Designing a minibinder for a TIGR03067 domain-containing protein

The target is a TIGR03067 domain-containing protein from a Planctomycetaceae bacterium, and its sequence, possibly one domain of the whole, is: MRVCTLVVMATVLMGAADGLPEDDRDRIQDTWVTISFEVNGRGAPPEAVKDIRTIFKDTDYVQKKGDEILEEGTFTLDPDKKPRQIDFTIGKGQDQGKDQFGIYELDGDTLKICVAAPGAEVRPTEFKTGPESQTVLVVMKRVKP

The binder is a minibinder of 70 residues, and it starts out as: MSESARELLEFFLGAFRDPEQVSRMLYRFSGKPVDPDSDEDIERGLRALGYDESFPDYDELVEVLREALR

Modelled complex:
């Protein structure tokens, strides 16, 4: 009786817990290669950015170009906001010690992030940049094994 | 000037309207501060973006960026 009840409860609890939606915090865990990079309404030449990789691991991120680390720090997601929100705390690089606020869209193997300038206490509301936006829009693809 | 060089300059000069923003972007890609009077620092930034002496109009790229940093 108790063994049957425990198994049923464990099965139901595991099933209910295992029936959770896709968690962005798990889905973002990977290496992502830059497809496009746009600042203030101007896109960088693809050749200049196609070797930039962003690695998300646990709550840490590293941005690399070739073997050179450009920036690293921590990140948090809030997938319950619309648009979904991503916050960076920059730990190493040009803007170390600053926070950077953004929005993201994670759609399969495509990750789109729009961020305000480091240290700015504002967050973008759209996935676009303009001449005076002081925002960056990055589109990335998941690196396949 | 080649089209590839023009695209790079249009990005830097169009997206960044003042010397400090140009310097910060070069710093971001090279991982090191850029002295506006140092061609070596400018060239390090260009190499980090994938542009070296073999790139068409490379010397013109360096010259234009030097002026943009002033």
């Amino acid at each position: 009786m108790r063994v049957c009840t425990l198994v049923v409860m464990a099965t139901v609890l595991m099933g209910a817990a295992d029936g959770l939606p896709e968690d962005d915090r798990d889905r973002i865990q990977d290496t992502w290669v830059t497809i496009s990079f746009e600042v203030n309404g101007r896109g960088a030449p693809p050749e200049a950015v196609k070797d930039i990789r962003t690695i998300f691991k646990d709550t840490d991120y590293v941005q690399k170009k070739g073997d050179e680390i450009l920036e690293e720090g921590t990140f948090t997601l809030d997938p319950d906001k619309k648009p979904r929100q991503i916050d960076f705390t920059i730990g190493k690089g040009q803007d170390q010690g600053k926070d950077q606020f953004g929005i993201y869209e994670l759609d399969g193997d495509t990750l789109k992030i729009c961020v305000a300038a480091p240290g700015a206490e504002v967050r973008p509301t759209e996935f676009k940049t303009g001449p005076e936006s002081q925002t960056v829009l990055v589109v990335m693809k998941r690196v396949k094994p | 000037m080649s089209e590839s060089a023009r695209e790079l300059l249009e990005f830097f000069l169009g997206a960044f309207r003042d010397p400090e923003q140009v310097s910060r972007m070069l710093y971001r890609f090279s991982g090191k501060p850029v002295d506006p009077d140092s061609d070596e620092d400018i060239e390090r930034g260009l190499r980090a973006l994938g542009y070296d002496e073999s790139f068409p109009d490379y010397d013109e790229l360096v010259e234009v960026l030097r002026e943009a940093l002033r």

Every structure here is a computer model, and every statement about binding rests on a computed estimate of the interface, not on a measurement.

The first variant carries the substitution G14A, in the binder's first helix. Computed binding goes down, so the starting design remains the running best. G14 sits at the edge of the interface, only just within reach of the target's R42. With alanine there, the model gives no dependable placement, so there are no new contacts to read. Perhaps even one added methyl group is unwelcome at this spot.

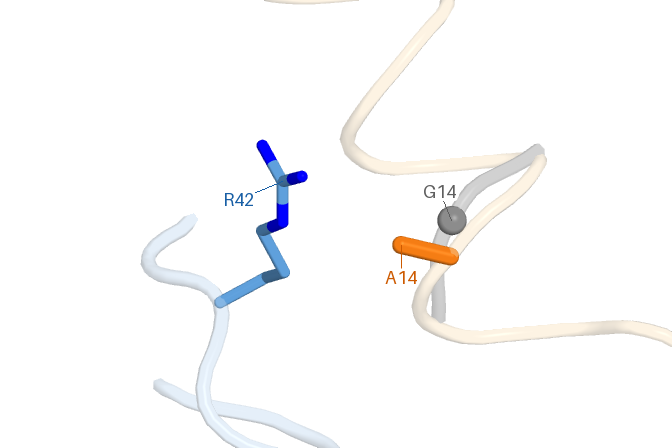
G14A in close-up beside the target's R42, with the old side chain in gray, the new one in orange and the target in blue. Dashes in these pictures mark polar contacts in a single prediction; a bond that most other predictions lack is treated as absent in the text.

Next is A15L, one residue further along the same helix. Predicted affinity decreases, and the running best is unchanged. A15 rests against the target's V39 and R42, while its backbone hydrogen-bonds to the target's N40. Leucine's placement can't be trusted, so we can't say which of these contacts survive. The likely problem is size: leucine is much bulkier than alanine.

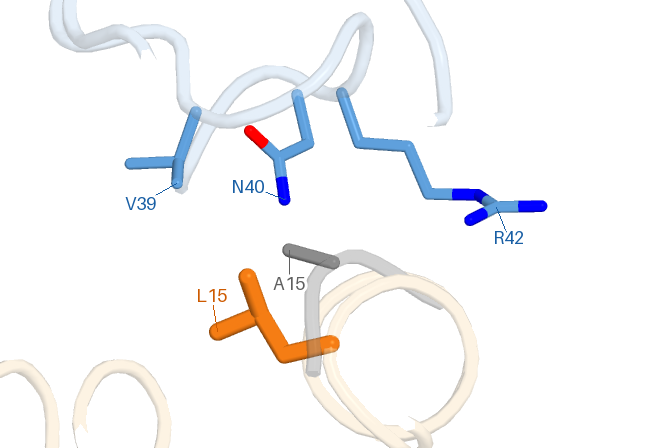
A15L in close-up, with the target's V39, N40 and R42.

The third variant is R24S, in the binder's second helix. Computed binding stays about level, and the running best keeps its arginine. R24 lies against the target's Q94, holds it with a backbone hydrogen bond, and forms a salt bridge with the target's D95, though the target's K98 brings a like charge nearby. S24 keeps the backbone bond and adds a hydrogen bond to Q94, but gives up the salt bridge. Elsewhere, the binder's F29 picks up the target's V49. Losing an attraction and a repulsion together may roughly cancel out.

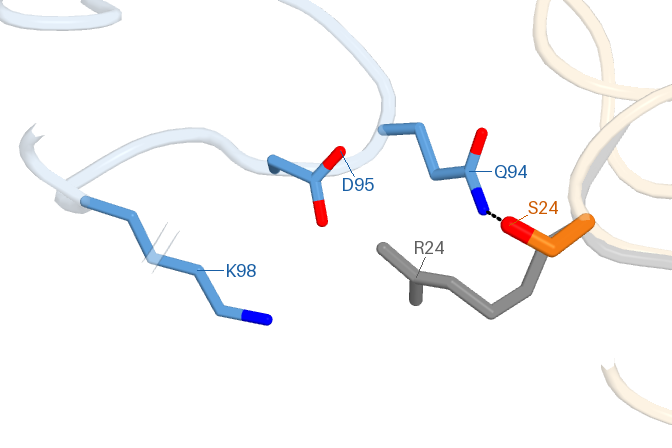
R24S in close-up, with the target's Q94, D95 and K98.

We return to the first helix with A15N, which puts a polar side chain where leucine was tried. Predicted affinity decreases again, and A15 stays in the running best. The alanine's contacts are those we have seen, with the target's V39, N40 and R42. The asparagine has no reliable modelled position, so its own contacts are unknown. Like leucine, it is larger than alanine, which fits the idea that space is short here.

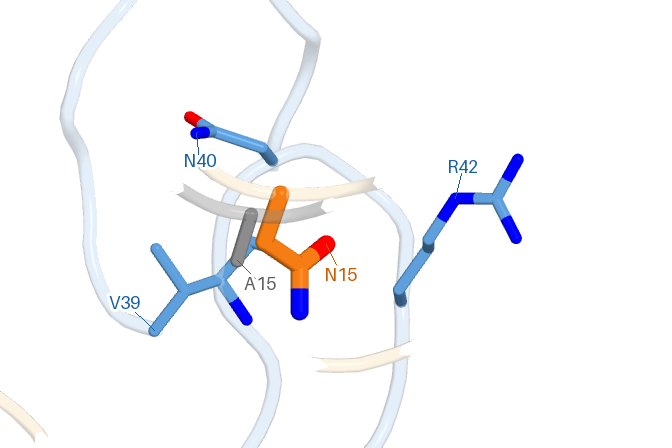
A15N in close-up, with the target's V39, N40 and R42.

Now E10R, also in the first helix, swaps a negative charge for a positive one. Computed binding drops, and the running best keeps E10. The glutamate has only a marginal contact with the target's R42, and the arginine's pose is too uncertain to interpret. Charge offers a plausible reason: the substitution brings a second positive group towards one the target already has.

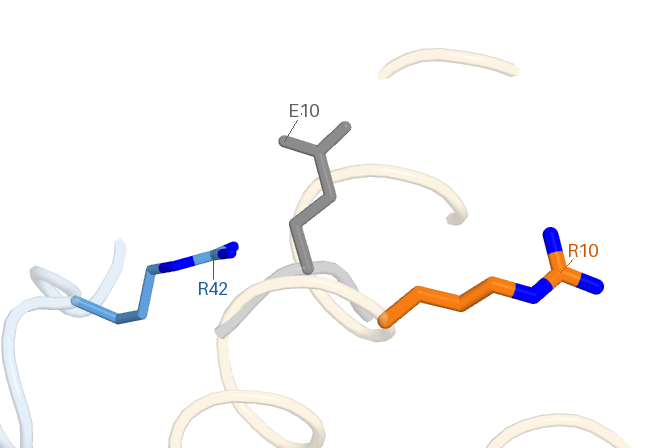
E10R in close-up near the target's R42, with the variant laid onto the earlier design's pose.

L8E changes a greasy residue near the start of the first helix into an acidic one. Computed binding goes up by a large margin, and E8 enters the running best. Both the old leucine and the new glutamate rest on the target's P45, so the direct contact hardly changes. The neighbours do shift. F11 lets go of the target's F37, V39 and G43 and gains a backbone hydrogen bond to R42, while F12 now reaches the target's G43 and A44. A charged side chain may simply suit a partly exposed edge better than leucine, but the contacts don't account for so large a gain.

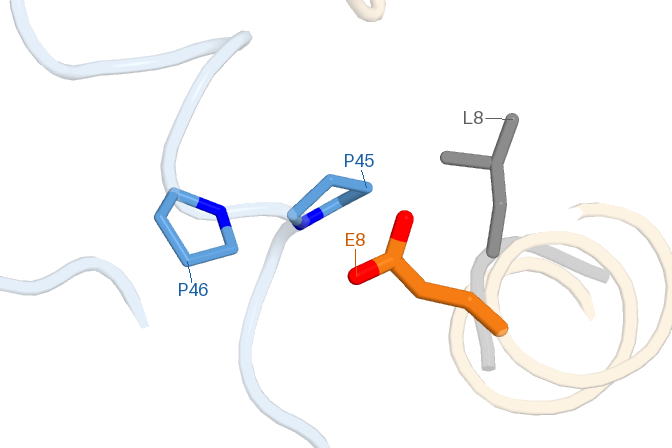
L8E in close-up, with the target's P45 and P46 and the old binder laid onto the new pose.

On that new background comes a double variant, G14R with S23A. Predicted affinity falls a long way, and neither substitution is kept. G14 was just brushing the target's R42, and S23, in the second helix, had no steady contact with the target. Neither new side chain is placed with confidence. An arginine adds both bulk and a like charge near R42, which could hurt, but the two changes came together and the loss can't be assigned to either.

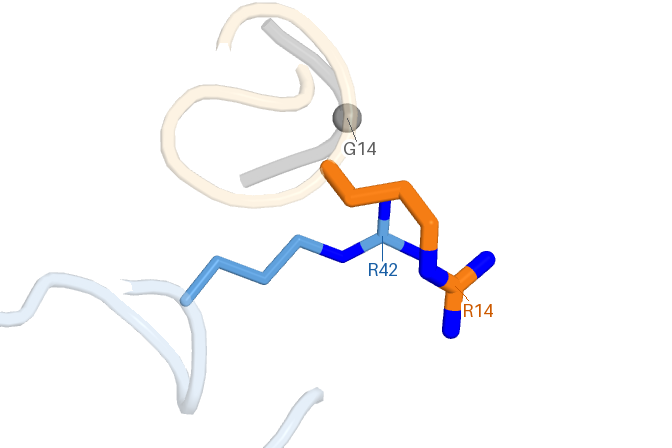
G14R in close-up near the target's R42, with the variant laid onto the earlier design's pose.

Another pair follows: G14E, with R17P in the loop after the first helix. Computed binding goes down, and the running best stands. On paper, E14 looks attractive, since it lies against the target's R42 and forms a salt bridge with it. F12 also gains contact with the target's V39 and R42. Meanwhile R17 had a faint contact with the target's Q134, and P17 has none that lasts. The added contacts don't explain the loss. Proline does stiffen a backbone, which may matter in this loop, but the pair leaves that open.

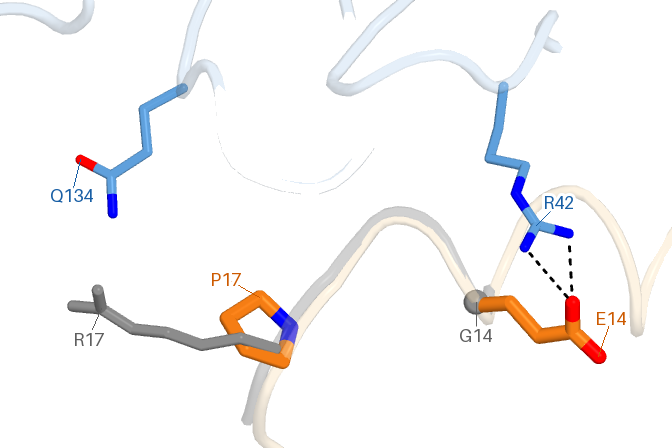
G14E and R17P in close-up, with the target's R42 and Q134.

The next variant is F12W, a larger aromatic ring in the first helix. Predicted affinity decreases sharply, and the running best keeps F12. That phenylalanine sits against the target's G43, A44 and P45. The tryptophan has no trustworthy placement, so its contacts can't be compared. One inference is that the wider ring doesn't fit while its surroundings remain as they are.

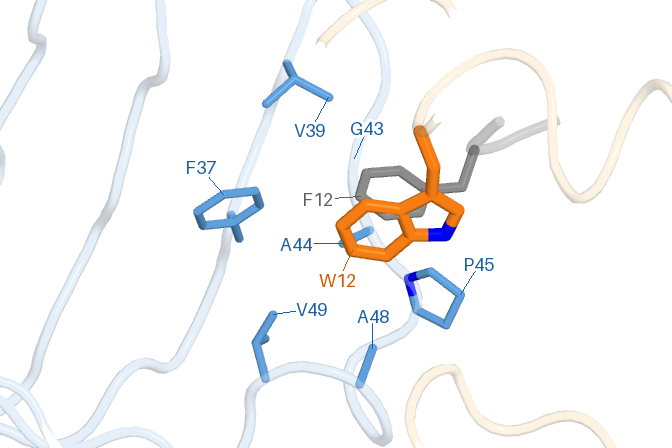
F12W in close-up, with the target's F37, V39, G43, A44, P45, A48 and V49.

R28N, in the second helix, replaces a long charged side chain with a short neutral one. Computed binding goes up, and N28 joins E8 in the running best. R28 had a hydrogen bond to the target's Q63 and salt bridges with E71 and D95. N28 gives all of those up for one hydrogen bond to the target's Q94. Judged by contacts alone, that looks like a poor trade, so the list doesn't explain the gain. Perhaps a compact polar side chain is simply a better match for Q94.

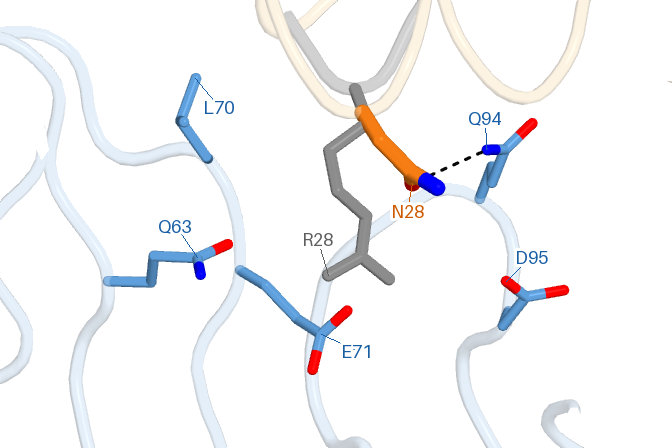
R28N in close-up, with the target's Q63, L70, E71, Q94 and D95.

Y51F removes a single hydroxyl group from a binder loop. Computed binding is essentially unchanged, and Y51 stays in the running best. Tyrosine and phenylalanine both lie against the target's P45. Since the tyrosine shows no hydrogen bond to the target, its aromatic ring probably does most of the work.

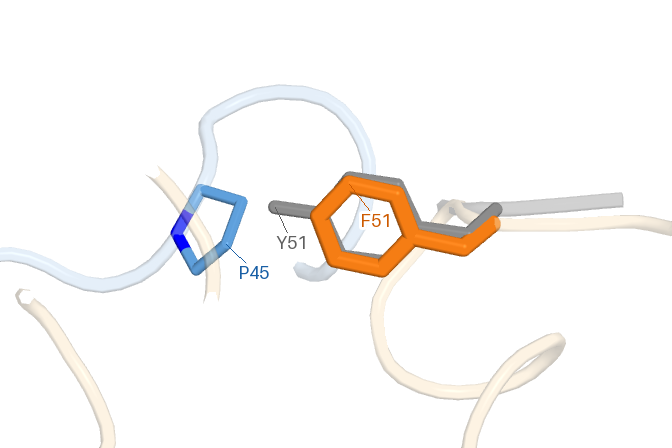
Y51F in close-up, with the target's P45.

Now two neighbours in the first helix change together, F11N and F12W. Predicted affinity increases, and both substitutions enter the running best. F11 touched the target's R42 and held it through a backbone hydrogen bond. N11 keeps that bond and adds a hydrogen bond from its side chain. F12 covered the target's V39, G43, A44 and P45, and W12 covers those plus F37 and R42. F12W did badly alone, so the smaller, polar N11 may help the tryptophan settle. That earlier test came before R28N, however, so the comparison isn't clean, and F11N was never tried by itself.

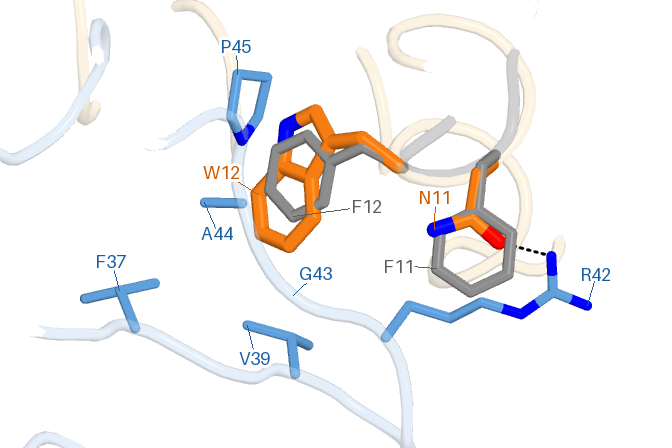
F11N and F12W in close-up, with the target's F37, V39, R42, G43, A44 and P45.

G50M places a long, greasy side chain in the loop beside Y51. Computed binding goes down, and G50 remains in the running best. The glycine only grazes the target's E47, whereas M50 lies firmly against E47 and A48. More contact, then, doesn't bring a better prediction. The loop may need the flexibility that glycine gives it.

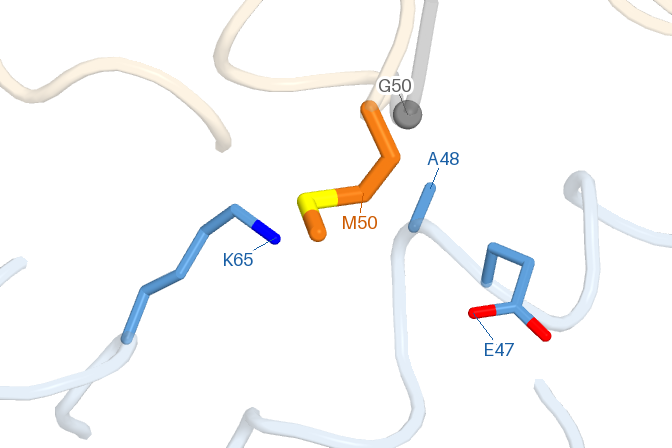
G50M in close-up, with the target's E47, A48 and K65.

The next variant pairs E8I, in the first helix, with S30R, in the second. Predicted affinity drops heavily, and the running best keeps both E8 and S30. I8 still rests on the target's P45, just as E8 did. S30 is loosely near the target's E68, and R30 is loosely near E68 and L70. The contacts say little about the loss. A greasy residue at position 8 is again the less favoured choice, though here S30R could share the blame.

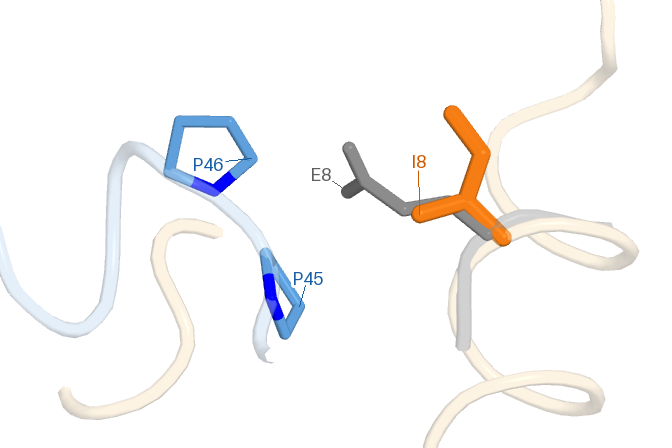
E8I in close-up, with the target's P45 and P46.

S30D tests the same second-helix position alone, with an acid. Computed binding goes down, and S30 stays. The serine's slight contact with the target's E68 gives way to an equally slight one with L70. A negative charge in the neighbourhood of E68 may be mildly repelled.

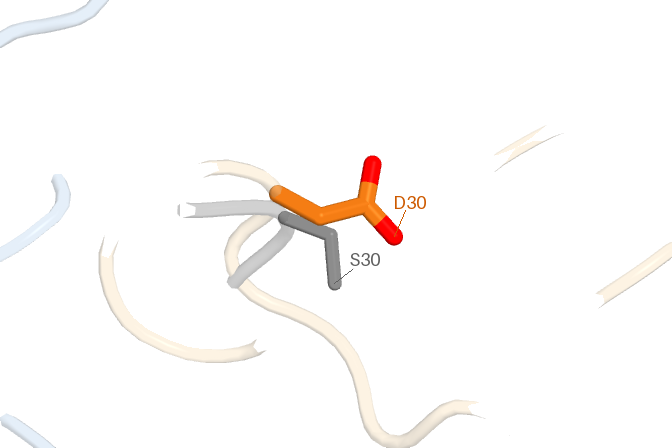
S30D in close-up, with no target residue close enough to be drawn.

A15N comes back, this time on the background that contains N11 and W12. Predicted affinity falls far, and A15 is retained once more. Now there is a pose to read. N15 keeps the backbone hydrogen bond to the target's N40 and the contact with R42, but loses V39. Nearby, N11 loses its hydrogen bond to R42, and W12 loses its contact with R42. A larger, polar side chain seems to disturb this closely fitted patch.

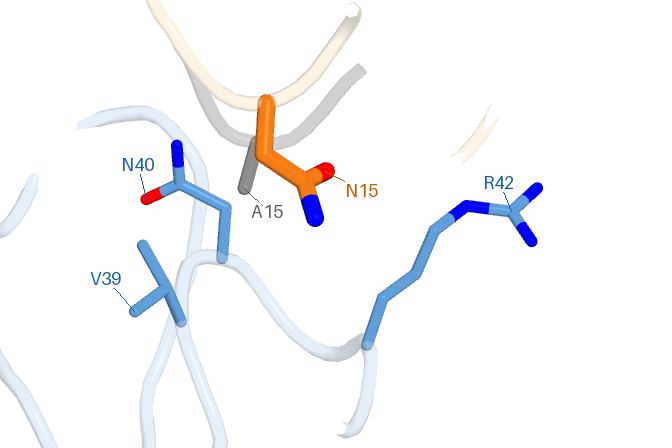
A15N in close-up on the later background, with the target's V39, N40 and R42.

L49F puts an aromatic ring in the third helix. Computed binding holds about steady, and the running best keeps L49. The leucine has light contact with the target's P45, E47 and A48, while F49 lightly meets P45 and A48. Elsewhere, the binder's M25 gains the target's F37. With such slight contact either way, a small effect is no surprise.

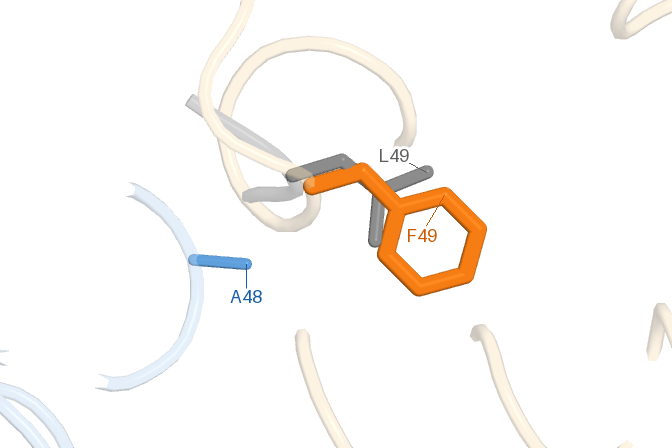
L49F in close-up, with the target's A48.

That leaves the running best as the final design, carrying L8E, F11N, F12W and R28N, with computed binding far above the start: MSESAREELENWLGAFRDPEQVSRMLYNFSGKPVDPDSDEDIERGLRALGYDESFPDYDELVEVLREALR

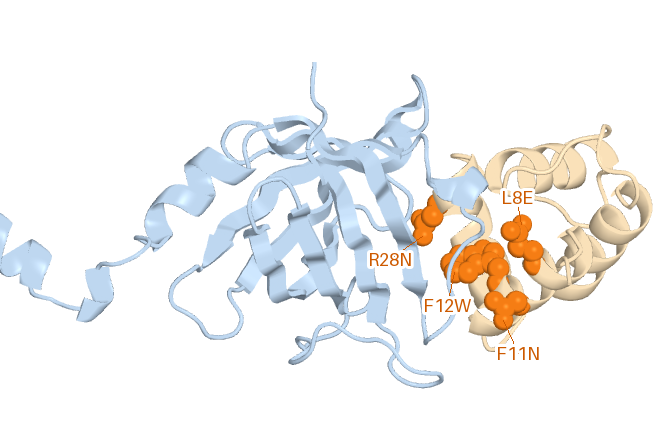
The whole final complex, with the target in pale blue, the binder in pale orange and the side chains that differ from the start as orange spheres.

So what does this target want, as far as the predictions go? The centre of the interface is the binder's first helix, lying over the target's stretch from F37 to P45. Position 12 favors a broad aromatic, with tryptophan predicted to do well when asparagine is at 11, where a small polar side chain can hydrogen-bond to R42. Position 15 should stay alanine, since leucine and asparagine both lowered computed binding. Position 14 is best left as glycine, although only alanine was tested there alone. Position 8 favors glutamate over leucine, and the isoleucine result agrees without proving it. Position 10 should not become arginine, so close to R42.

On the second helix, position 28 favors a short polar residue that can reach Q94. Position 24 tolerates arginine or serine, and both keep the backbone bond to Q94. F29 sits among the target's F37, A48, V49 and I52, a greasy setting that suits it, though it was never varied. Serine at 30 is predicted to beat aspartate. In the loop, position 51 needs an aromatic ring against P45, with or without the hydroxyl, and G50 should stay small.

The broad warning is against judging a substitution by added contacts alone: M50 gained them and E14 gained a salt bridge, yet both variants were predicted to bind less well.